Fitting an Antibody Fv to a PqqD Family Protein, Residue by Residue

The target was a bacterial PqqD family protein, and the site posed a mixed chemical problem. Its helices offered greasy patches (A38, F76, L80) beside charged residues (R61, R68, D72, E79, E82), while a loop and strand running from N29 to N35 offered exposed backbone. A binder had to bury the first, pair with the second and hydrogen-bond to the third. The binder was an antibody Fv with a heavy chain (HC) and a light chain (LC), each numbered sequentially from its first residue. Structures and binding outcomes alike were computed, not measured.

Target: MKRKESFLLQQVGDENLLVPIGAQVMDTNGIITLNASAVLIWEQLVEEKTEAELAAGLVERFDVGHDRAVADVRTFIGELRENGLLA

Starting design, HC then LC: VH: EVQLQQSGAELVKPGASVKLSCTASGFSIKSSEMHWVKQRPEQGLEWIGRIDPDNGETKYDPKFQGKATITADTSSNSAYLQLSSLTSEDTAVYYCSRESFIAGLLYWGQGTLVTVSA VL: DIQMTQSPSSLSASLGGKVTITCKASQDVSNKLAWYQHKPGKGPRLLIHYASNLRPGIPSRFSGSGSGRDYSFSISNLEPEDIATYYCLQERDLYTFGGGTKLEIK

A model of the two together, with the target as the first chain:
């Protein structure tokens, strides 16, 4: 799975915003916010990644067990898919 | 599947304390903030506070400073709300909520009714 | 502390009609404002995030708009399932709900 390239990640203060660009502006309801965990995964999705590869990033950042990291990844990927953010 | 399971209803006396639990499945509480919300029918929804379970940091609405204590136990994947010095004004449904990855309080527990009665 | 003034406190409207609810913040919340539907016996339901972003799966007859301190929420083509209490929530500095708007359909 891989992120859409039609969004620009911007950080303003403590906020992490996905801003649609180009043709995506016409298809998007507006600016989308990401929490810190979401930014971590979003930045990995610039390239094609598996759930296991993404979960490894969460294990490292949060010192969580593998099964819980995989569950977090699945939840986040579901949210990205629902919001049309995956290529 | 993300679920927040809250502890059962409480019937307690004025002046006592109560501790409510919220156990997560389908995600790790360390990766997002956990929130508590009070609901009284005539007063609407009130945000109590939040905890970052990764570092234990809390923030509260000033109205709940000294009334509410939020904690988390990452090993049990649970957050807790303790209410002290209970009065009839504390009779309410209490919800836990997890902030979504794409921001907003998306995931909610079923609520816990606390009844404070002499 | 950011205070939220939500208006009106109650509404009565006809099926198929349109209603508009407003929230005014005591200071700029920079679109960090959400709209929730709350029905008895259930947790609140997120409808709109970041002032205007409709959550996936929420009908397009729900909408939000506004900026700065002034925000609006509308429901068009009212259906019986829309009977609920609606809340705005500011997320800019701590979290503050508006006072709520009880919607009834006559």
């Amino acid at each position: 799975m891989k992120r859409k390239e039609s969004f620009l990640l911007q950080q303003v203060g403590d906020e992490n915003l996905l801003v649609p660009i180009g043709a995506q502006v016409m298809d998007t309801n507006g600016i989308i916010t990401l929490n810190a965990s979401a930014v971590l995964i979003w930045e990995q999705l610039v390239e094609e990644k598996t759930e296991a590869e993404l979960a490894a990033g969460l294990v490292e950042r949060f010192d969580v067990g593998h099964d819980r990291a995989v569950a977090d990844v699945r939840t986040f990927i579901g949210e990205l898919r629902e919001n049309g953010l995956l290529a | 599947e993300v679920q927040l399971q809250q502890s059962g209803a409480e019937l307690v006396k004025p002046g006592a304390s109560v501790k409510l639990s919220c156990t997560a499945s389908g995600f790790s509480i360390k990766s997002s903030e956990m929130h508590w919300v009070k609901q009284r029918p005539e007063q609407g929804l009130e945000w109590i506070g939040r905890i970052d379970p990764d570092n234990g940091e809390t923030k509260y609405d000033p109205k709940f400073q000294g009334k509410a204590t939020i904690t988390a136990d990452t090993s049990s994947n649970s957050a807790y709300l303790q209410l002290s010095s209970l009065t009839s004004e504390d009779t309410a449904v209490y919800y836990c909520s997890r902030e979504s990855f794409i921001a907003g309080l998306l995931y909610w527990g079923q609520g816990t009714l606390v009844t404070v009665s002499a | 502390d950011i205070q939220m003034t939500q208006s009106p406190s109650s509404l009565s409207a006809s099926l198929g009609g349109k209603v508009t609810i407003t929230c005014k913040a005591s200071q700029d919340v920079s679109n960090k404002l959400a709209w929730y539907q709350h029905k008895p016996g259930k947790g609140p339901r997120l409808l709109i995030h970041y002032a205007s972003n409709l959550r996936p799966g929420i009908p397009s007859r729900f909408s939000g708009s506004g900026s700065g301190r002034d925000y609006s929420f509308s429901i068009s083509n009212l259906e019986p399932e829309d009977i609920a209490t609606y809340y705005c929530l500011q997320e800019r500095d701590l979290y503050t709900f508006g006072g709520g708007t009880k919607l009834e359909i006559k």

In the starting model, HC F101 packed among target S37, A38, D72, T75, F76 and E79. HC D54 formed a salt bridge with target R61, and LC K32 formed one with target E15. Each trial below changed the working design, meaning the best design so far.

Trial 1. HC I102Y and HC Y107F were made together. I102 had packed on target I32, E79, L80 and N83, with a backbone hydrogen bond to E79; Y107 had packed on E79 and hydrogen-bonded to it. With both replacements in place, binding was predicted to fall, so the working design stayed as it was. Neither new side chain could be placed reliably. One plausible factor is that phenylalanine lacks the hydroxyl tyrosine used for hydrogen bonding, but the two effects cannot be separated.

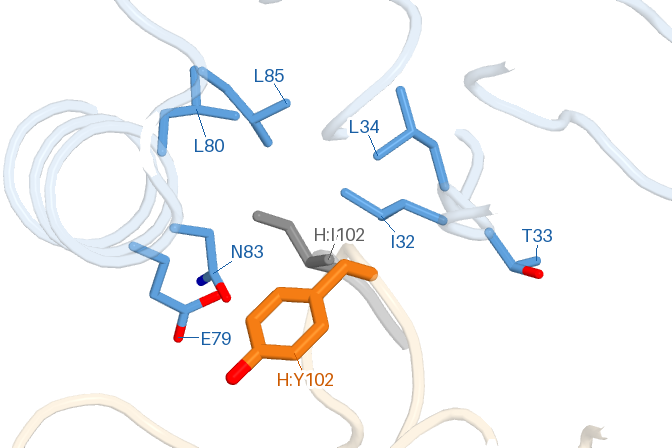
Close-up of HC I102Y near target I32, E79, L80 and N83, with the old side chain in gray, the new one in orange and the target's residues in blue. The close-ups each come from a single predicted structure, whose polar contacts are dashed; only those that persist from model to model count as bonds in the text.

Trial 2. HC S28E was paired with HC I102H. S28 had made a backbone hydrogen bond to target D72, and I102 still had the greasy and backbone contacts described above. Computed for the pair: much weaker binding to the target. The working design was kept. The new contacts were again too uncertain to read, though a negative glutamate near the acidic D72 would be expected to cause repulsion.

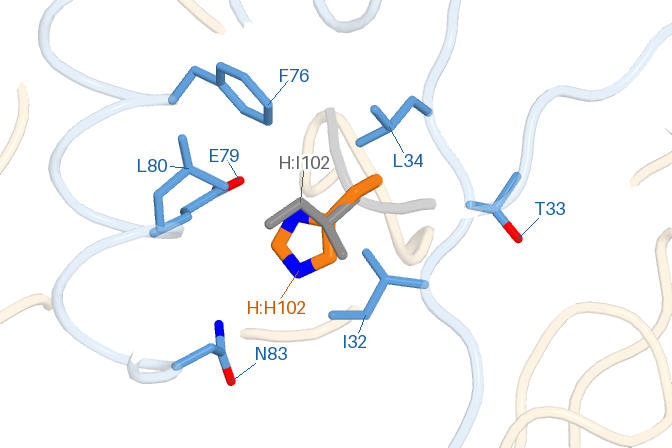
Close-up of HC I102H near target I32, F76, E79, L80 and N83.

Trial 3. LC N53T changed a residue whose side chain had hydrogen-bonded to the backbone of target I31. Carrying T53, the complex was predicted to be more stable than the running best, and N53T joined the working design. T53 kept that hydrogen bond and also packed on target N29, G30 and I31, while neighboring LC L54 gained packing and a backbone hydrogen bond at N29. Threonine's methyl group probably helped, since it adds nonpolar surface without giving up the hydroxyl.

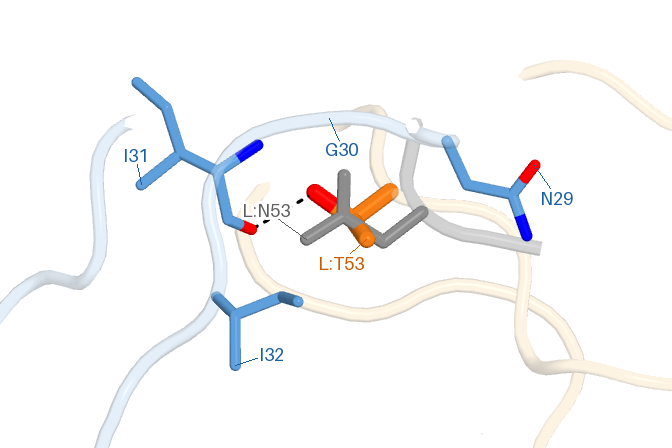
Close-up of LC N53T near target N29, G30 and I31.

Trial 4. LC L54P replaced the leucine that packed on target N29 and hydrogen-bonded to it through its backbone. What L54P was predicted to do to binding was leave it about as it was, and the replacement was not carried forward. P54 still packed on N29, but the backbone hydrogen bond disappeared, as did T53's packing on N29. These contacts may simply contribute little.

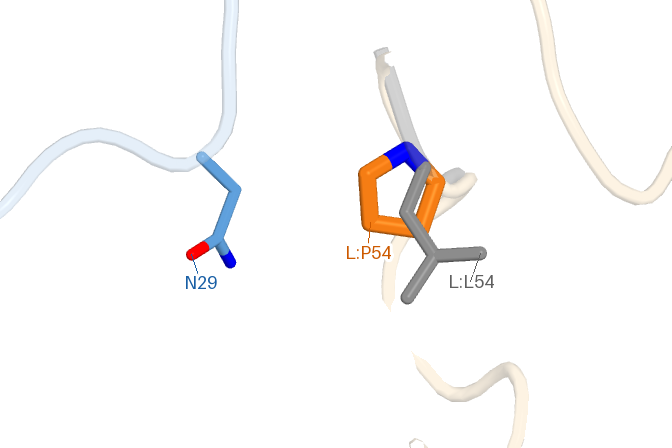
Close-up of LC L54P near target N29.

Trial 5. LC L54F tested a large aromatic side chain at the same place, against the same leucine contacts with target N29. With F54 in place, predicted binding stayed about level, and leucine was retained. The phenylalanine made only slight contact with N29. As with proline, the likely reading is that this position has little influence.

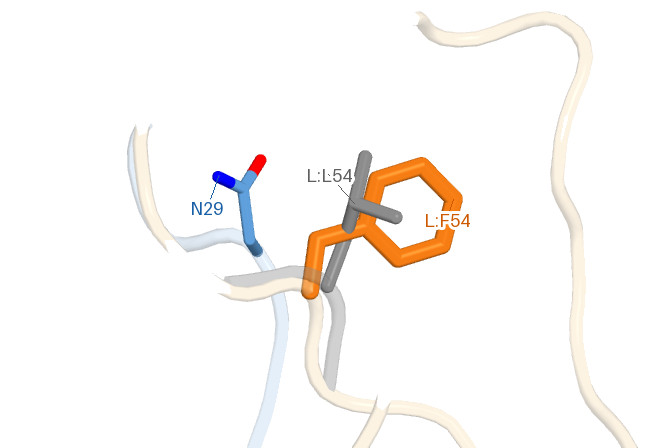
Close-up of LC L54F near target N29.

Trial 6. HC K30I came together with HC I102V. K30's side chain had hydrogen-bonded to the backbone of target F62 and packed on V64. I102 packed on I32, F76, E79, L80 and N83, with backbone hydrogen bonds to T33 and E79. Computed for the pair: tighter binding to the target. Both replacements entered the working design. I30 packed on F62 and V64; V102 packed on L34, F76 and E79 and kept the backbone bond to E79. A greasy side chain plausibly suits F62 and V64 better than a charged one, although the trial does not show which replacement mattered.

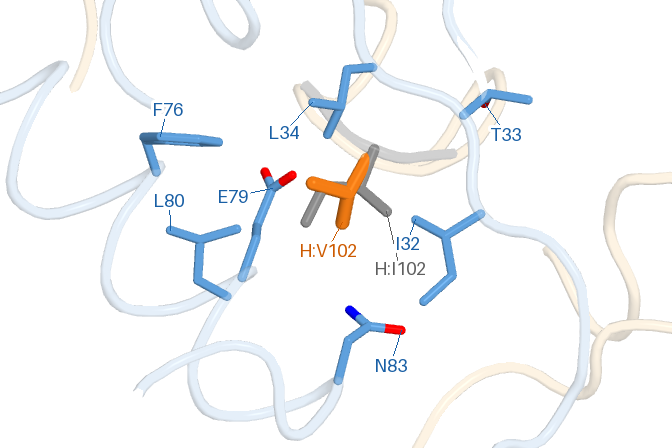
Close-up of HC I102V near target I32, L34, F76, E79, L80 and N83.

Trial 7. HC S100G altered a residue that only grazed target N35 and E79. Carrying G100, the complex was predicted to be more stable than the running best, and the glycine was carried forward. Its contacts were as slight as before, so they do not explain the gain. Glycine's greater backbone freedom may have let the loop settle better, but that is a guess.

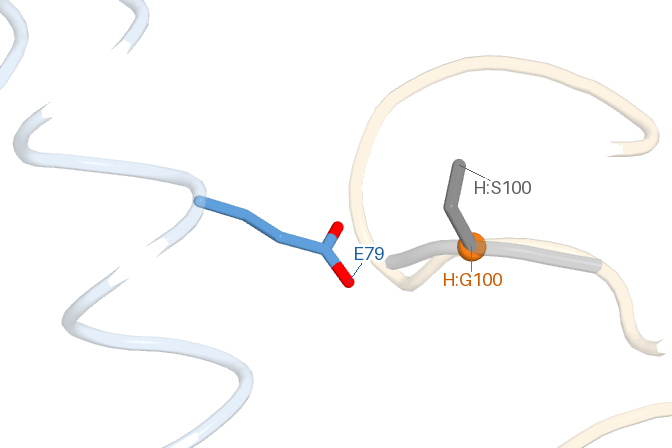
Close-up of HC S100G near target E79.

Trial 8. HC S31R replaced a small serine that made backbone hydrogen bonds to target N35 and S37, packed on F62 and hydrogen-bonded to D72 through its side chain. What S31R was predicted to do to binding was weaken it greatly, so serine stayed. R31 packed on S37 and F62 and kept the backbone bond to S37, but the links to N35 and D72 were gone. HC I30 lost its packing on F62, and HC D54 lost both F62 and its salt bridge with R61. The likeliest cause is arginine's size in a tight spot.

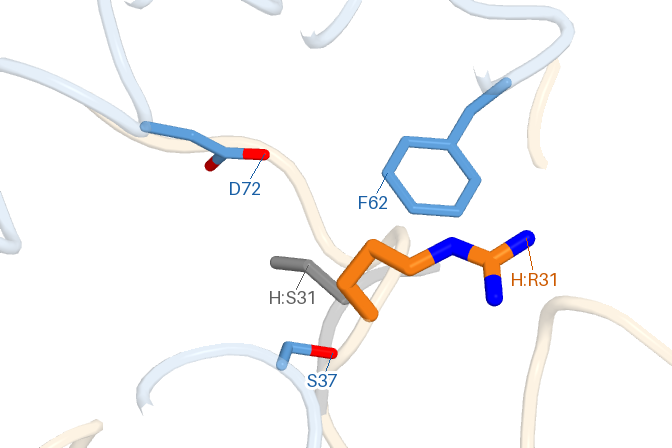
Close-up of HC S31R near target S37, F62 and D72.

Trial 9. HC F101Y added a hydroxyl to the ring packed among target S37, A38, D72, T75, F76 and E79. With Y101 in place, predicted binding stayed about level, and phenylalanine was kept. Y101 retained the backbone hydrogen bonds to N35 and E79 and all the packing except that on D72, while a few contacts from HC V2, G26 and S31 dropped out. Keeping an aromatic ring probably preserved most of what mattered.

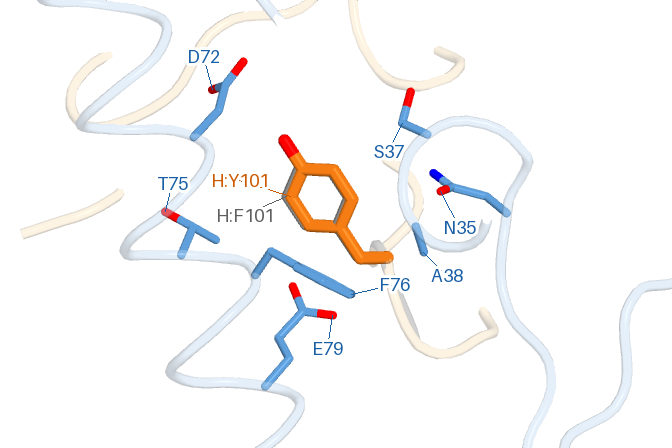
Close-up of HC F101Y near target N35, S37, A38, D72, T75, F76 and E79.

Trial 10. HC S32R was combined with LC Y50N. S32 had hydrogen-bonded to target N35, and Y50 had packed on L17, I31 and T33. Computed for the pair: much weaker binding to the target. Neither was adopted. R32 packed on N35 instead of hydrogen-bonding to it, and N50 only skimmed N29, G30 and I31. Small, polar asparagine probably cannot replace the tyrosine ring's packing, but arginine may share the blame.

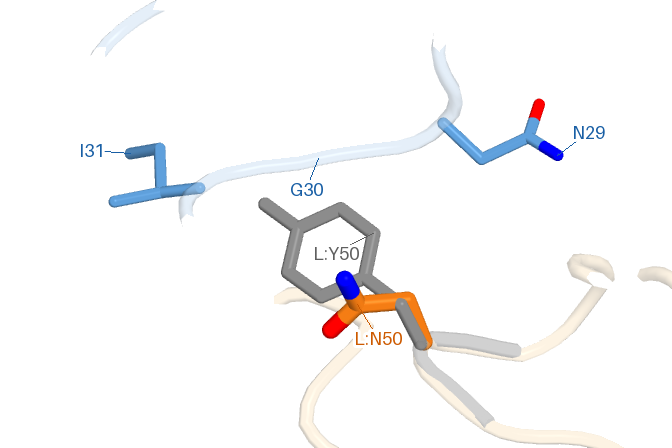
Close-up of LC Y50N near target N29, G30 and I31, with the old binder laid onto the new pose.

Trial 11. HC S28T was paired with LC P56G. S28 had packed on target R68 and hydrogen-bonded to D72 through both backbone and side chain; P56 had packed on E82 and N83. Carrying both, the complex was predicted to be more stable than the running best, and both entered the working design. T28 kept S28's contacts and added packing on D72. G56 exchanged proline's packing for a backbone hydrogen bond to N83. Threonine's extra methyl may have helped, but the gain cannot be divided between the two.

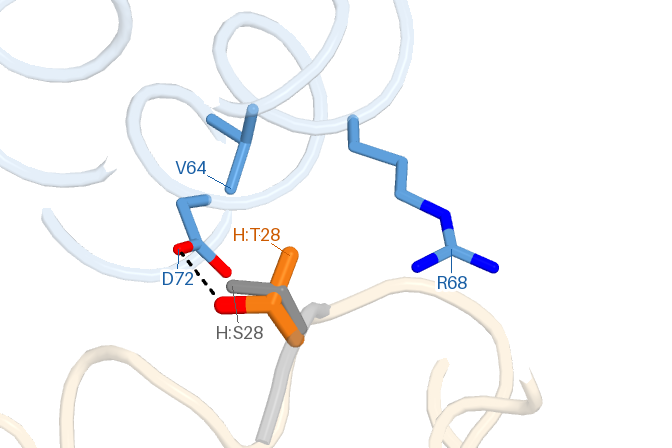
Close-up of HC S28T near target V64, R68 and D72.

Trial 12. HC D54G and HC V102A both shortened side chains. D54 had formed the salt bridge with target R61 and packed on F62; V102 had packed on E79 and made a backbone hydrogen bond to it. What the pair was predicted to do to binding was weaken it greatly, and neither was kept. G54 held no steady contact with the target, and A102 retained only the backbone bond. Losing the charge pair with R61 is a likely contributor, though not an isolated one.

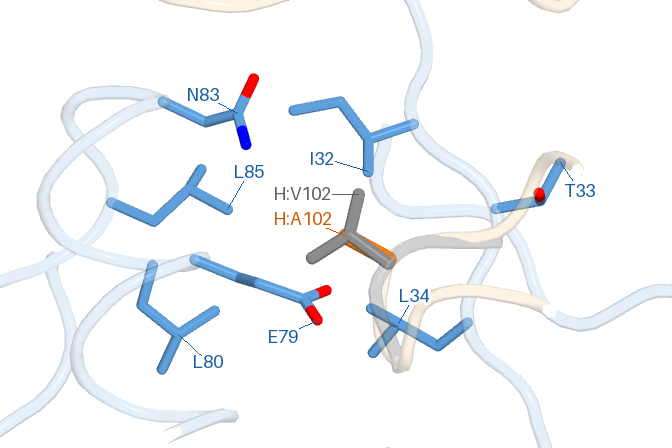
Close-up of HC V102A near target I32, L34, E79, L80 and N83.

Trial 13. HC F101G removed the central ring, with its packing on target S37, A38, D72, T75, F76 and E79, while LC G56D replaced the glycine whose backbone hydrogen-bonded to N83. With both in place, binding was predicted to fall, and the working design stood. G101 kept its backbone hydrogen bonds to N35 and E79 but lost all the packing. D56 sat close to E82, a like charge. The missing aromatic surface probably hurt, perhaps alongside that repulsion.

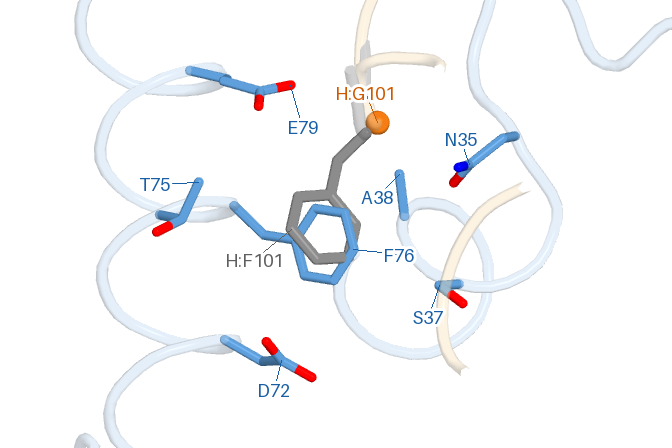
Close-up of HC F101G near target N35, S37, A38, D72, T75, F76 and E79.

Trial 14. HC V102P and HC A103K were adjacent replacements. V102 had packed on target E79 with a backbone hydrogen bond to it; A103 had packed on T33 and paired with its backbone. Computed for the two: weaker binding to the target. Neither was carried forward. K103 gained a salt bridge with E15 and kept the T33 pairing, and P102 packed on I32, L34 and E79, but the backbone bond to E79 was lost and F101 no longer packed on D72 or T75. The new charge pair apparently did not make up for those losses.

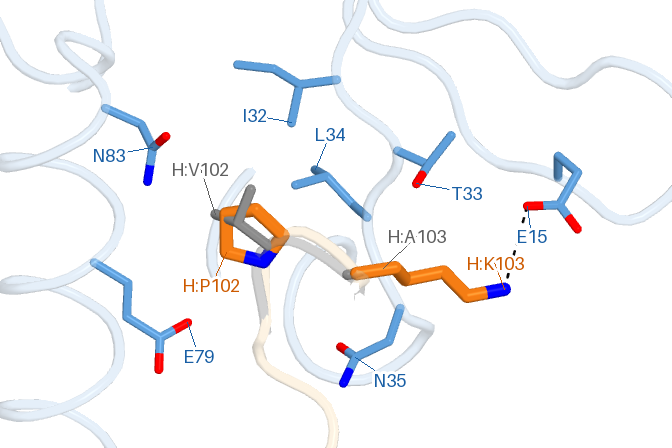
Close-up of HC V102P and HC A103K near target E15, I32, T33, L34 and E79.

Trial 15. HC F27M and LC R55K were tried together. F27 had packed on target T75, and R55 had only brushed E79 and N83. Carrying both, the complex was predicted to be about as stable as the running best, so neither was adopted. M27 made only light contact with D72 and T75, while K55 formed a salt bridge with E82. A small loss and a small gain may have canceled, but the pair cannot show this.

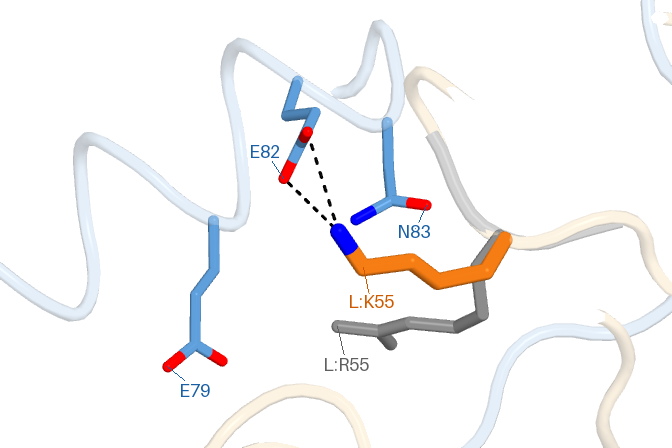
Close-up of LC R55K near target E79, E82 and N83.

Trial 16. HC S31H was combined with LC G56P. S31 still had its backbone bonds to target N35 and S37, its side-chain bond to D72 and its packing on F62; G56 had its backbone bond to N83. What the pair was predicted to do to binding was weaken it greatly, and the working design was unchanged. H31 kept the hydrogen bonds and packed more widely, on S37, L58, F62 and D72, and P56 packed on E82 and N83. Yet the D54 salt bridge with R61 and the A103 backbone pairing with T33 were lost. Histidine's bulk may have disturbed its surroundings.

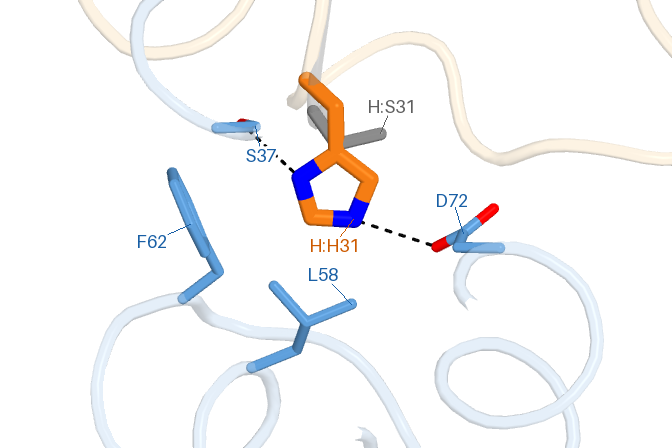
Close-up of HC S31H near target S37, L58, F62 and D72.

The best design overall was therefore the one standing after trial 11, with HC S28T, K30I, S100G and I102V and LC N53T and P56G. It was predicted to bind far better than the starting design.

Final design, HC then LC: VH: EVQLQQSGAELVKPGASVKLSCTASGFTIISSEMHWVKQRPEQGLEWIGRIDPDNGETKYDPKFQGKATITADTSSNSAYLQLSSLTSEDTAVYYCSREGFVAGLLYWGQGTLVTVSA VL: DIQMTQSPSSLSASLGGKVTITCKASQDVSNKLAWYQHKPGKGPRLLIHYASTLRGGIPSRFSGSGSGRDYSFSISNLEPEDIATYYCLQERDLYTFGGGTKLEIK

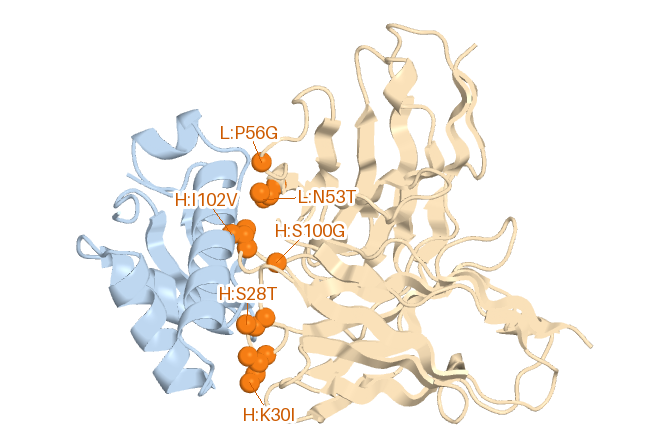
The whole final complex, with the target in pale blue, the binder in pale orange and the side chains that differ from the start as orange spheres.

What this target wants from a binder, as far as the predictions favor anything, is an aromatic ring at HC 101, buried against the helices. Phenylalanine and tyrosine came out about equal, while glycine accompanied a loss. HC 102 favored valine: tyrosine, histidine, alanine and proline all appeared in weaker designs, though always with a partner. HC 31 favored small serine. Arginine alone was strongly unfavorable there, and histidine fared no better in a pair.

Around that core, the predictions favor a greasy residue at HC 30 facing F62 and V64, an acid at HC 54 facing R61, and threonine rather than glutamate at HC 28 beside D72, all judged only from paired replacements. On the light chain, threonine at 53 earned its place alone, and tyrosine at 50 seems worth keeping for its packing. Glycine at 56 was favored over aspartate and proline, again only in pairs, while position 54 tolerated change. The things to avoid are bulk at HC 31, acids near D72 or E82, and any change that costs the salt bridge with R61.